Scientist: How can a nanobody cover an oily, largely helical patch while accommodating the charged and polar groups around it? That is the problem at this site on a Streptomyces phosphopantetheine-binding protein.

The target is: MTGGTPDIGRMWDGRFEEVLRRHLPAGDSVELRADHELSKLGLDSLEIIRLLLDMEESYAIAFPDERLTGETFQTVASLWAALCEVVAEQTVDG

The starting nanobody is: QVQLVESGGGLVQAGGSLRLSCAASGSISRALRSGWYRQAPGKQRELVAAILLKGFIEYADSVKGRFTLSRDNAKNTVYLQMNSLKPEDTAVYYCNVVGRTEYWGQGTQVTVSS

The two are predicted to dock like this:
């Protein structure tokens, strides 16, 4: 890339992206956008649950049941935001 | 260890009905998704119906209006009521539950004759 503008579109970290891409049919070949619907990325409901479990393991957290909603799993951004909130709630200063 | 036991399969004429049951042998904590898949000879396993934690139910397009998924949490059992059966519904039907781990049943044969 020559003369590129700084990428301002990615709000999530590399760990989130690595975990998410493991569950995508397109893998590394799709450009992820914050407003991408997870269903449009090829994730069916079973794979969304598998993704959830992989995120929980990767971040050493457990999503409270009240966060397991259609809104949480609607887009890349909504999943990242919910994950960040849970991590903050379950991470002890230390 | 929790095991899933399917029952209710069998041979039925086209237009008929069957009710599949999937009972868990013990409690599955945090059952996030429960449902049924099927696999016909020479085809990939496909979703039939699933229910998510909050009660949202999804169906394969090919079964909408004919099949009804329900859950009895007190009995740790999911049911699949299959009405207006077609020869194309012939398959092995598998129960699937995903909680802390993923469970699959051994499958029950459904055969729909014309």
């Amino acid at each position: 890339m020559t003369g590129g503008t700084p990428d301002i579109g990615r709000m999530w970290d590399g760990r989130f992206e690595e975990v998410l891409r493991r569950h995508l049919p397109a893998g590394d070949s799709v450009e992820l956008r914050a407003d991408h619907e997870l269903s449009k990325l090829g994730l069916d409901s079973l794979e969304i649950i598998r993704l959830l479990l992989d995120m929980e393991e990767s971040y050493a957290i457990a999503f409270p049941d009240e966060r397991l909603t259609g809104e949480t799993f609607q887009t890349v951004a909504s999943l990242w935001a919910a994950l960040c909130e849970v991590v903050a709630e379950q991470t002890v200063d230390g | 260890q929790v095991q899933l036991v399917e029952s209710g399969g069998g041979l039925v004429q086209a237009g008929g009905s069957l009710r599949l049951s999937c009972a868990a042998s013990g409690s599955i904590s945090r059952a996030l998704r429960s449902g049924w898949y099927r696999q016909a000879p020479g085809k990939q396993r496909e979703l039939v119906a699933a229910i998510l934690l909050k009660g949202f139910i999804e169906y394969a397009d090919s079964v909408k209006g004919r099949f009804t998924l329900s859950r009895d949490n007190a009995k740790n059992t999911v049911y699949l009521q299959m009405n207006s059966l077609k020869p194309e519904d012939t398959a092995v039907y598998y129960c699937n539950v995903v909680g802390r781990t993923e469970y699959w049943g051994q499958g029950t044969q459904v055969t729909v004759s014309s």

Colleague: Every structure and outcome here is computed, not measured. Numbering is sequential along each chain rather than by antibody convention, and residues are the binder's unless marked as the target's.

Scientist: Is the candidate with L52W and K54R in CDR2 a stronger binder than the start?

Colleague: No, it is predicted to be far weaker. L52 rests on target I49, and K54 grazes target D65, E66 and L68. The candidate has no reliable pose, so contacts cannot explain the loss.

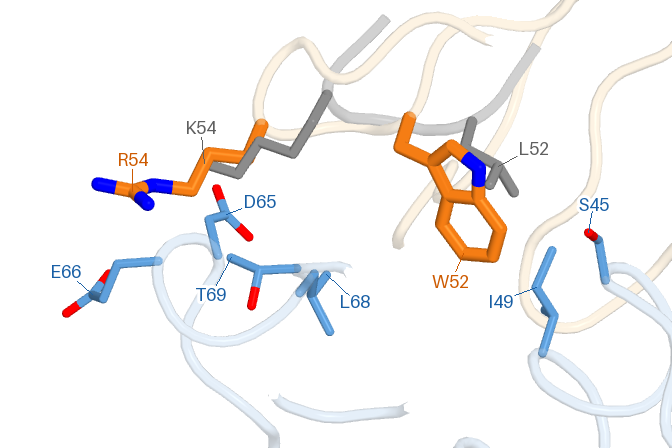
L52W and K54R near target S45, I49, D65 and L68, with old side chains gray, new ones orange and target residues blue. In every panel, a dashed line is a polar contact in that particular model; the description keeps to bonds found in a majority of the models.

Scientist: Is binding preserved, improved or reduced following L52F and K54R?

Colleague: Greatly reduced, in the prediction, again without a dependable pose. Both candidates share K54R, but neither isolates it.

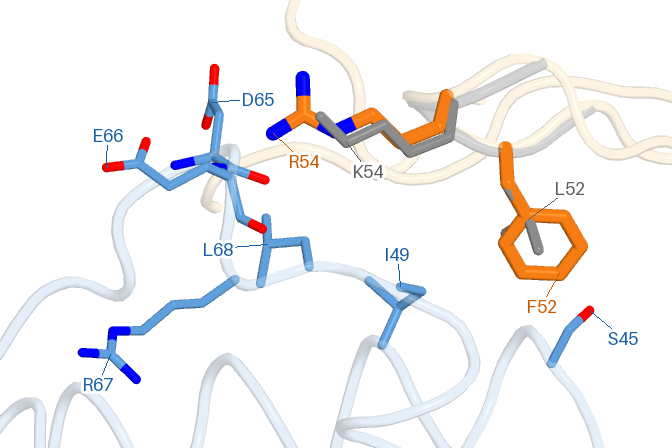
L52F and K54R, overlaid on the earlier pose, near target I49, D65 and L68.

Scientist: Are V98W and G99N in CDR3 bad news for binding?

Colleague: Yes, predicted binding falls. W98 keeps valine's contact with target I49 and adds target L46, while N99 loses glycine's faint touch on target L53. The binder shifts, and R30 loses its salt bridge to target E56 and hydrogen bond to the target F63 backbone, which may outweigh the new packing.

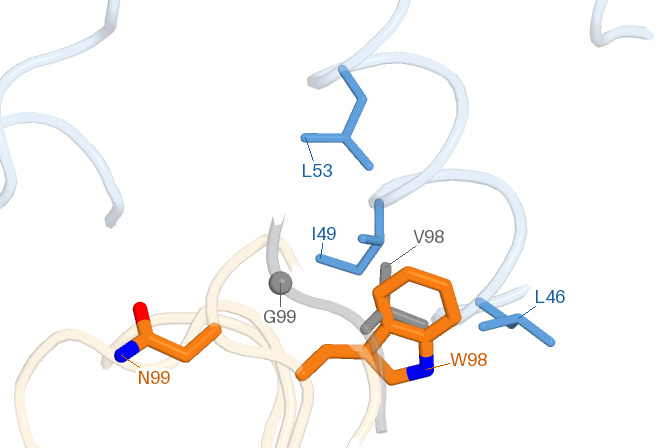
V98W and G99N near target L46, I49 and L53.

Scientist: With G99A and E102R in CDR3, would the complex be more or less stable?

Colleague: Far less stable, as modelled, with no convincing placement. E102 pairs with target R50, so arginine plausibly turns attraction into repulsion, though G99A may contribute.

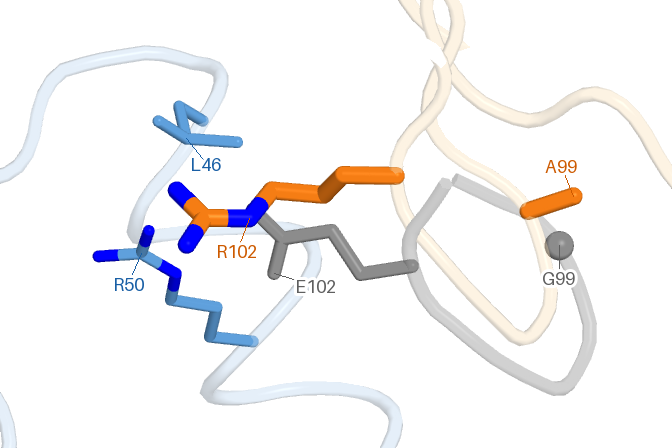
G99A and E102R near target L46 and R50.

Scientist: Does the candidate with R30E in CDR1 and E102Y bind more tightly or more loosely?

Colleague: Much more loosely, by prediction, and no clear pose emerges. The mutations remove the charges that pair with target E56 and R50, a likely cause.

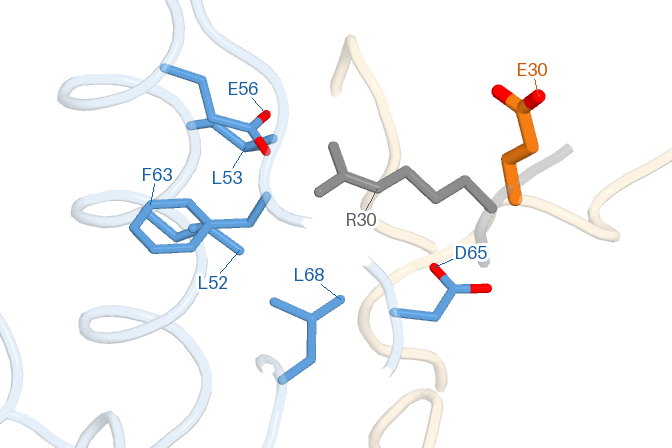
R30E near target E56, F63 and D65.

Scientist: Is the candidate with R33H in CDR1 and L52W a stronger binder?

Colleague: Yes, it is predicted to be stronger, and replaces the start as the incumbent. H33 keeps arginine's hydrogen bond to target S45 and its packing, adding a bond to the target L46 backbone. W52 extends beyond target I49 to target S45 and I48, while binder L53 trades target D65 for target I49 and F73. Fuller hydrophobic coverage may explain the gain.

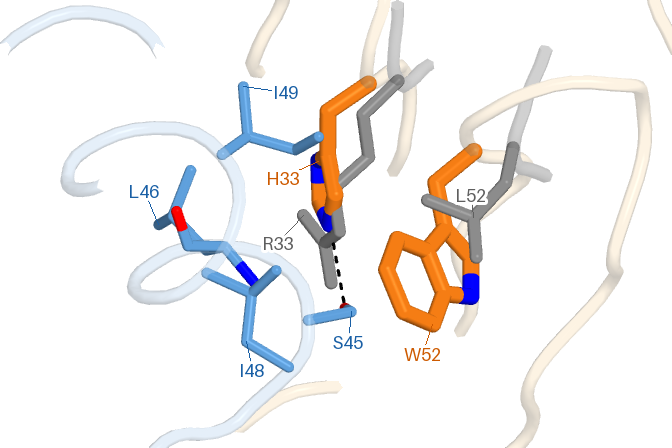
R33H and L52W near target S45, L46, I48 and I49.

Scientist: Do R30I and the CDR2 mutation A50M preserve, improve or reduce binding?

Colleague: They sharply reduce predicted binding, leaving no trustworthy pose. Isoleucine cannot replace R30's polar bonds, and methionine may crowd the spot where A50 brushes target S45.

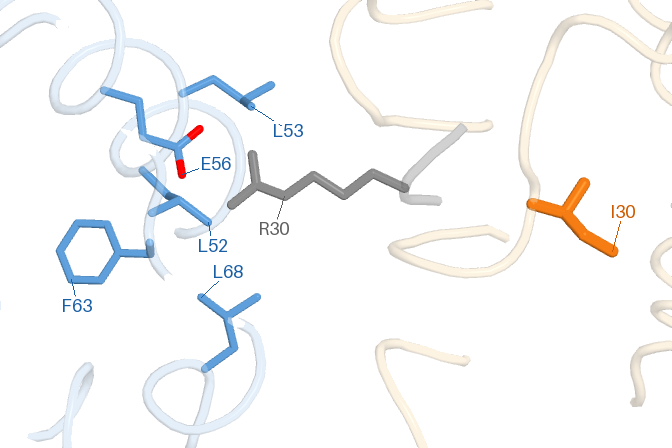
R30I, overlaid on the earlier pose, near target E56, F63 and L68.

Scientist: Are G55D and F56M in CDR2 bad news?

Colleague: No, they are good news for predicted binding, and both carry forward. Position 55 has no persistent target contact either way, and M56 lies against target G70 as phenylalanine does. Binder L53 gains target T69, but the contacts offer little explanation.

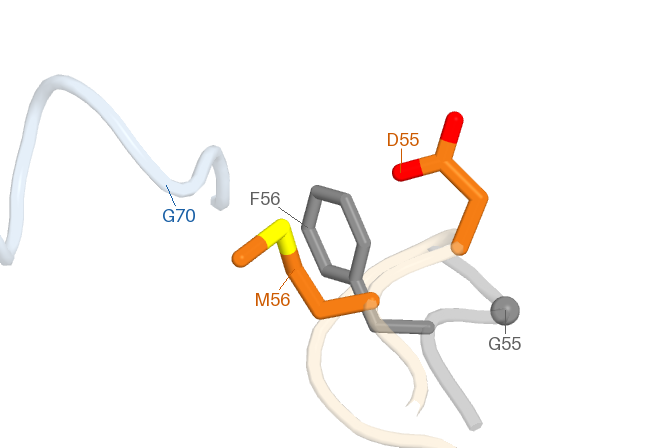
G55D and F56M with target G70.

Scientist: Would W52F and K54E make the complex more or less stable?

Colleague: Less stable, by computation. F52 loses target I48, although E54 gains a backbone hydrogen bond with target L68. The smaller ring, or an acid near target D65, could be responsible.

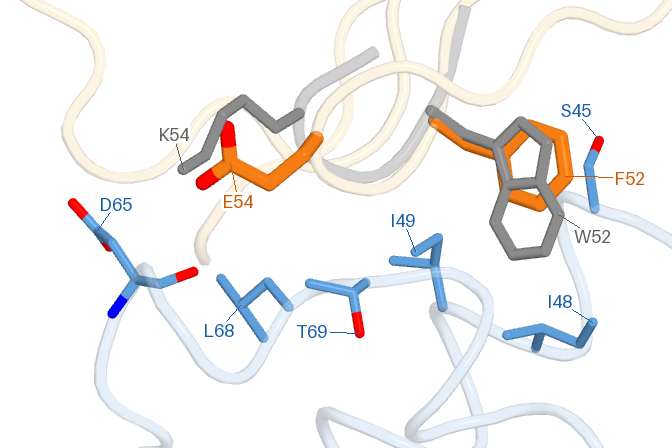
W52F and K54E near target I48, I49, D65 and L68.

Scientist: With A31I in CDR1, K54R and G99T, is binding tighter or looser than the incumbent's?

Colleague: Tighter, as predicted, and all three are kept. Where lysine only skims the target, R54 bonds backbone to backbone with target L68. I31 makes no lasting contact, and T99 still just grazes target L53. L32 gains packing against target L52 and L53, while H33 loses its bond to target L46. No single mutation can take the credit.

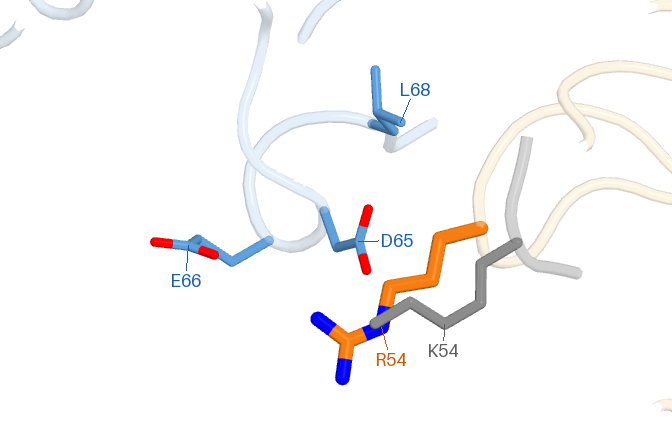
K54R near target D65, E66 and L68.

Scientist: Is the candidate with R54H, E58F and E102D a stronger binder?

Colleague: No, it is expected to be weaker. H54 bonds to the backbone of target D65 instead of target L68. In CDR2, F58 forfeits the hydrogen bond to target S45, and the shorter D102 scarcely reaches target R50. Those polar losses probably matter.

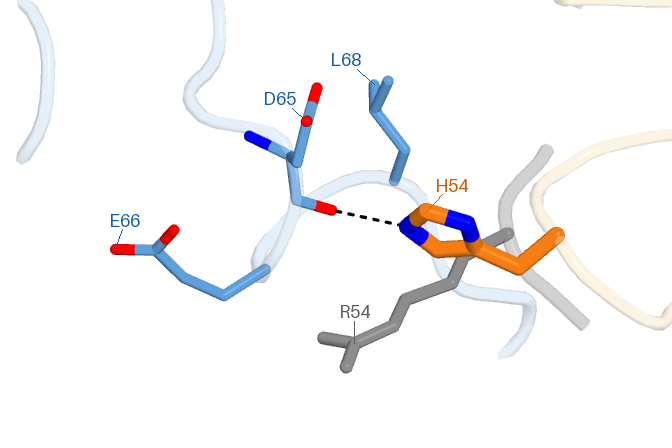
R54H near target D65, E66 and L68.

Scientist: Is binding preserved, improved or reduced following I28V in CDR1 and T101S in CDR3?

Colleague: Preserved, in the model. Neither position steadily engages the target before or after, and the incumbent stays.

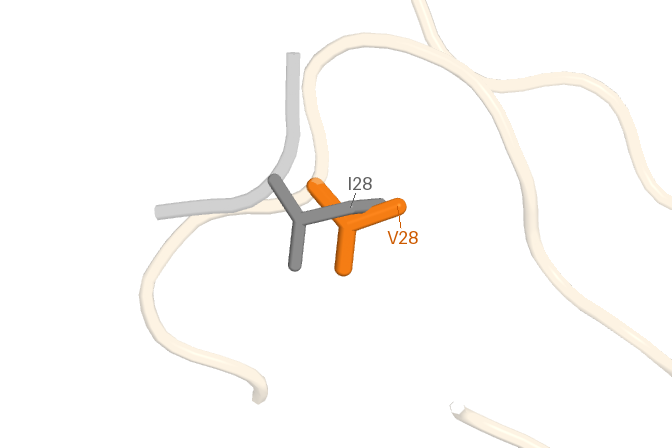
I28V, with no target residue close enough to draw.

Scientist: Are L32W in CDR1 and E102D bad news?

Colleague: Yes, very bad news for predicted binding. W32 keeps leucine's contacts and adds target L68, and D102 retains the salt bridge. But R30 abandons target E56 and F63 for target D65, and R54 loses its backbone bond. The bulky ring may displace its neighbours.

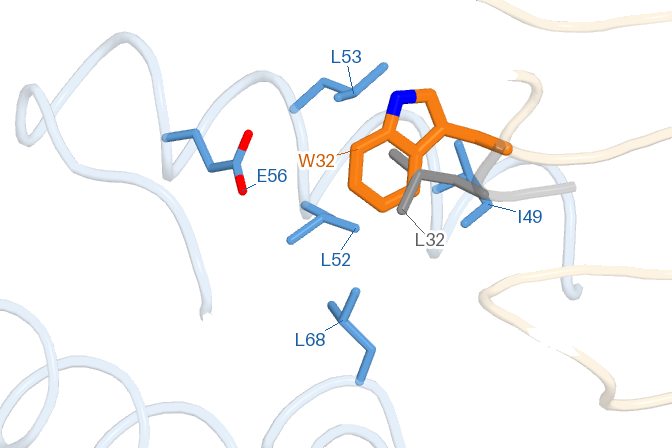
L32W near target I49, L52, L53 and L68.

Scientist: With W52Y, R54K and T99G, would the complex be more or less stable?

Colleague: About equally stable, as modelled, so the incumbent remains. Y52 loses target I48, K54 keeps the backbone bond, and position 99 stays marginal. A new bond from E58 to the target S45 backbone may compensate.

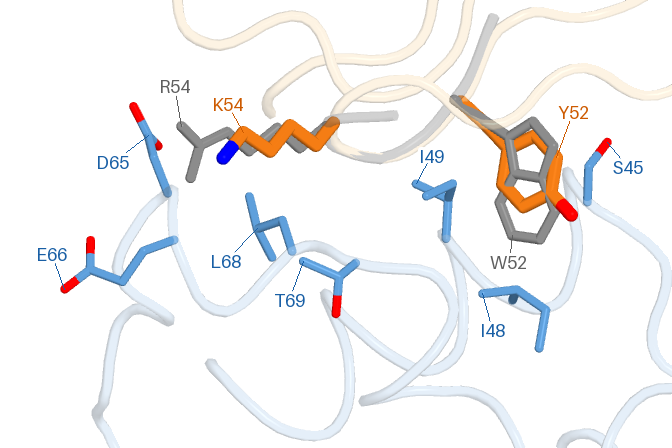
W52Y and R54K near target S45, I48, I49 and L68.

Scientist: Do R30Y, W52H and R54F tighten or loosen binding?

Colleague: They loosen predicted binding greatly, and no credible pose remains. Losing R30's charge beside target E56 and shrinking the ring over target I48 could both hurt; R54F's share is unknown.

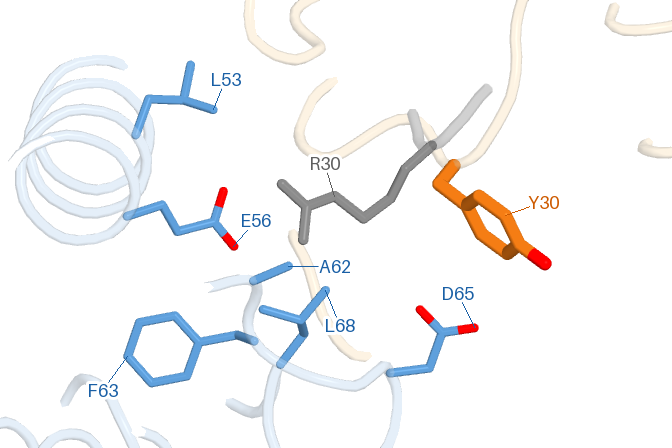
R30Y, overlaid on the earlier pose, near target E56, F63 and L68.

Scientist: Is the candidate with S29F in CDR1 and T101S stronger than the incumbent?

Colleague: No, it is predicted to be equivalent and is not kept. Neither position holds a target contact, and R54's added packing on target E66 and L68 brings no evident benefit.

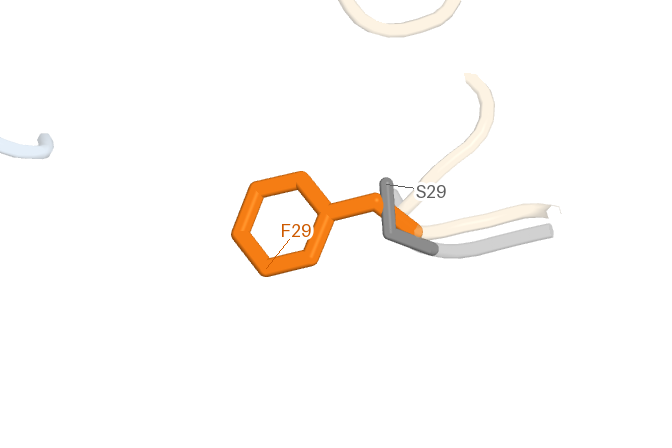
S29F, with no target residue close enough to draw.

Scientist: Is binding preserved, improved or reduced following L53G and V98P?

Colleague: Heavily reduced, by prediction. Binder L53 nestles against target I49, L68 and F73, a surface glycine hardly reaches. P98 contacts target L46 instead of target I49, and L32 and W104 lose packing too. The hydrophobic centre seems to loosen.

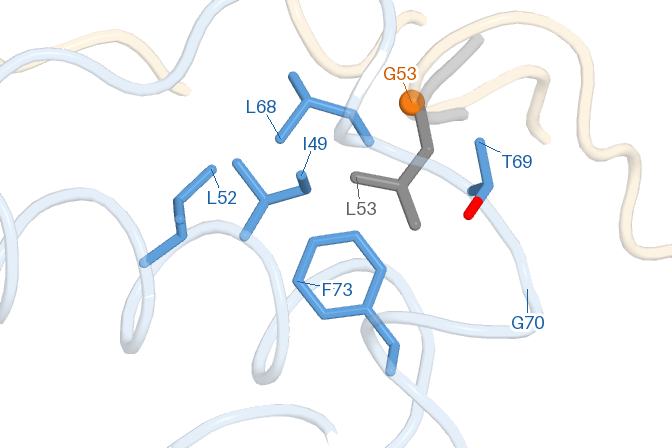
L53G near target I49, L68 and F73.

Scientist: Which design is best overall?

Colleague: The incumbent with A31I, R33H, L52W, K54R, G55D, F56M and G99T. It has a confidently modelled interface and is predicted to bind far better than the start.

Its sequence is: QVQLVESGGGLVQAGGSLRLSCAASGSISRILHSGWYRQAPGKQRELVAAIWLRDMIEYADSVKGRFTLSRDNAKNTVYLQMNSLKPEDTAVYYCNVVTRTEYWGQGTQVTVSS

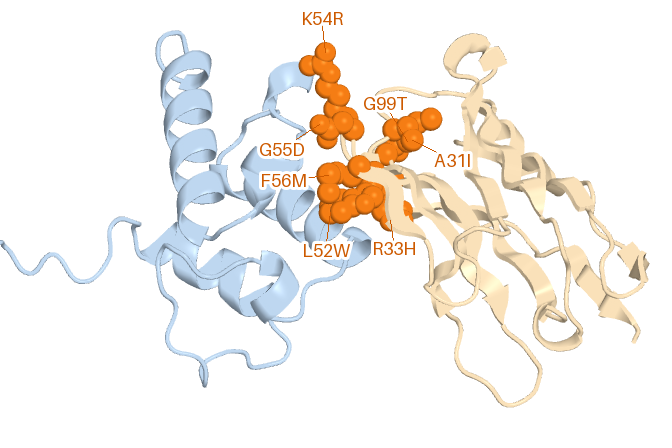
The final complex, with the target pale blue, the binder pale orange and side chains that differ from the start as orange spheres.

Scientist: What does this target want from a binder?

Colleague: The predictions favor hydrophobic side chains around target I49: L32, L53, V98 and an aromatic at 52. Tryptophan serves there alongside H33, and tyrosine holds level in one combination. At the edges, M56 covers target G70 and framework W104 meets target L46.

They also favor matched polar partners: R30 for target E56 and the target F63 backbone, E102 for target R50, and H33 and E58 for target S45. Position 54 bonds to target L68 through its backbone, with either arginine or lysine.

They argue against removing the charges at 30 and 102, adding bulk at 32 or 98, or stripping the side chain from 53, although each warning rests on combined mutations. Context matters: L52W with K54R fares badly in the starting nanobody, yet both belong to the design the predictions favor most.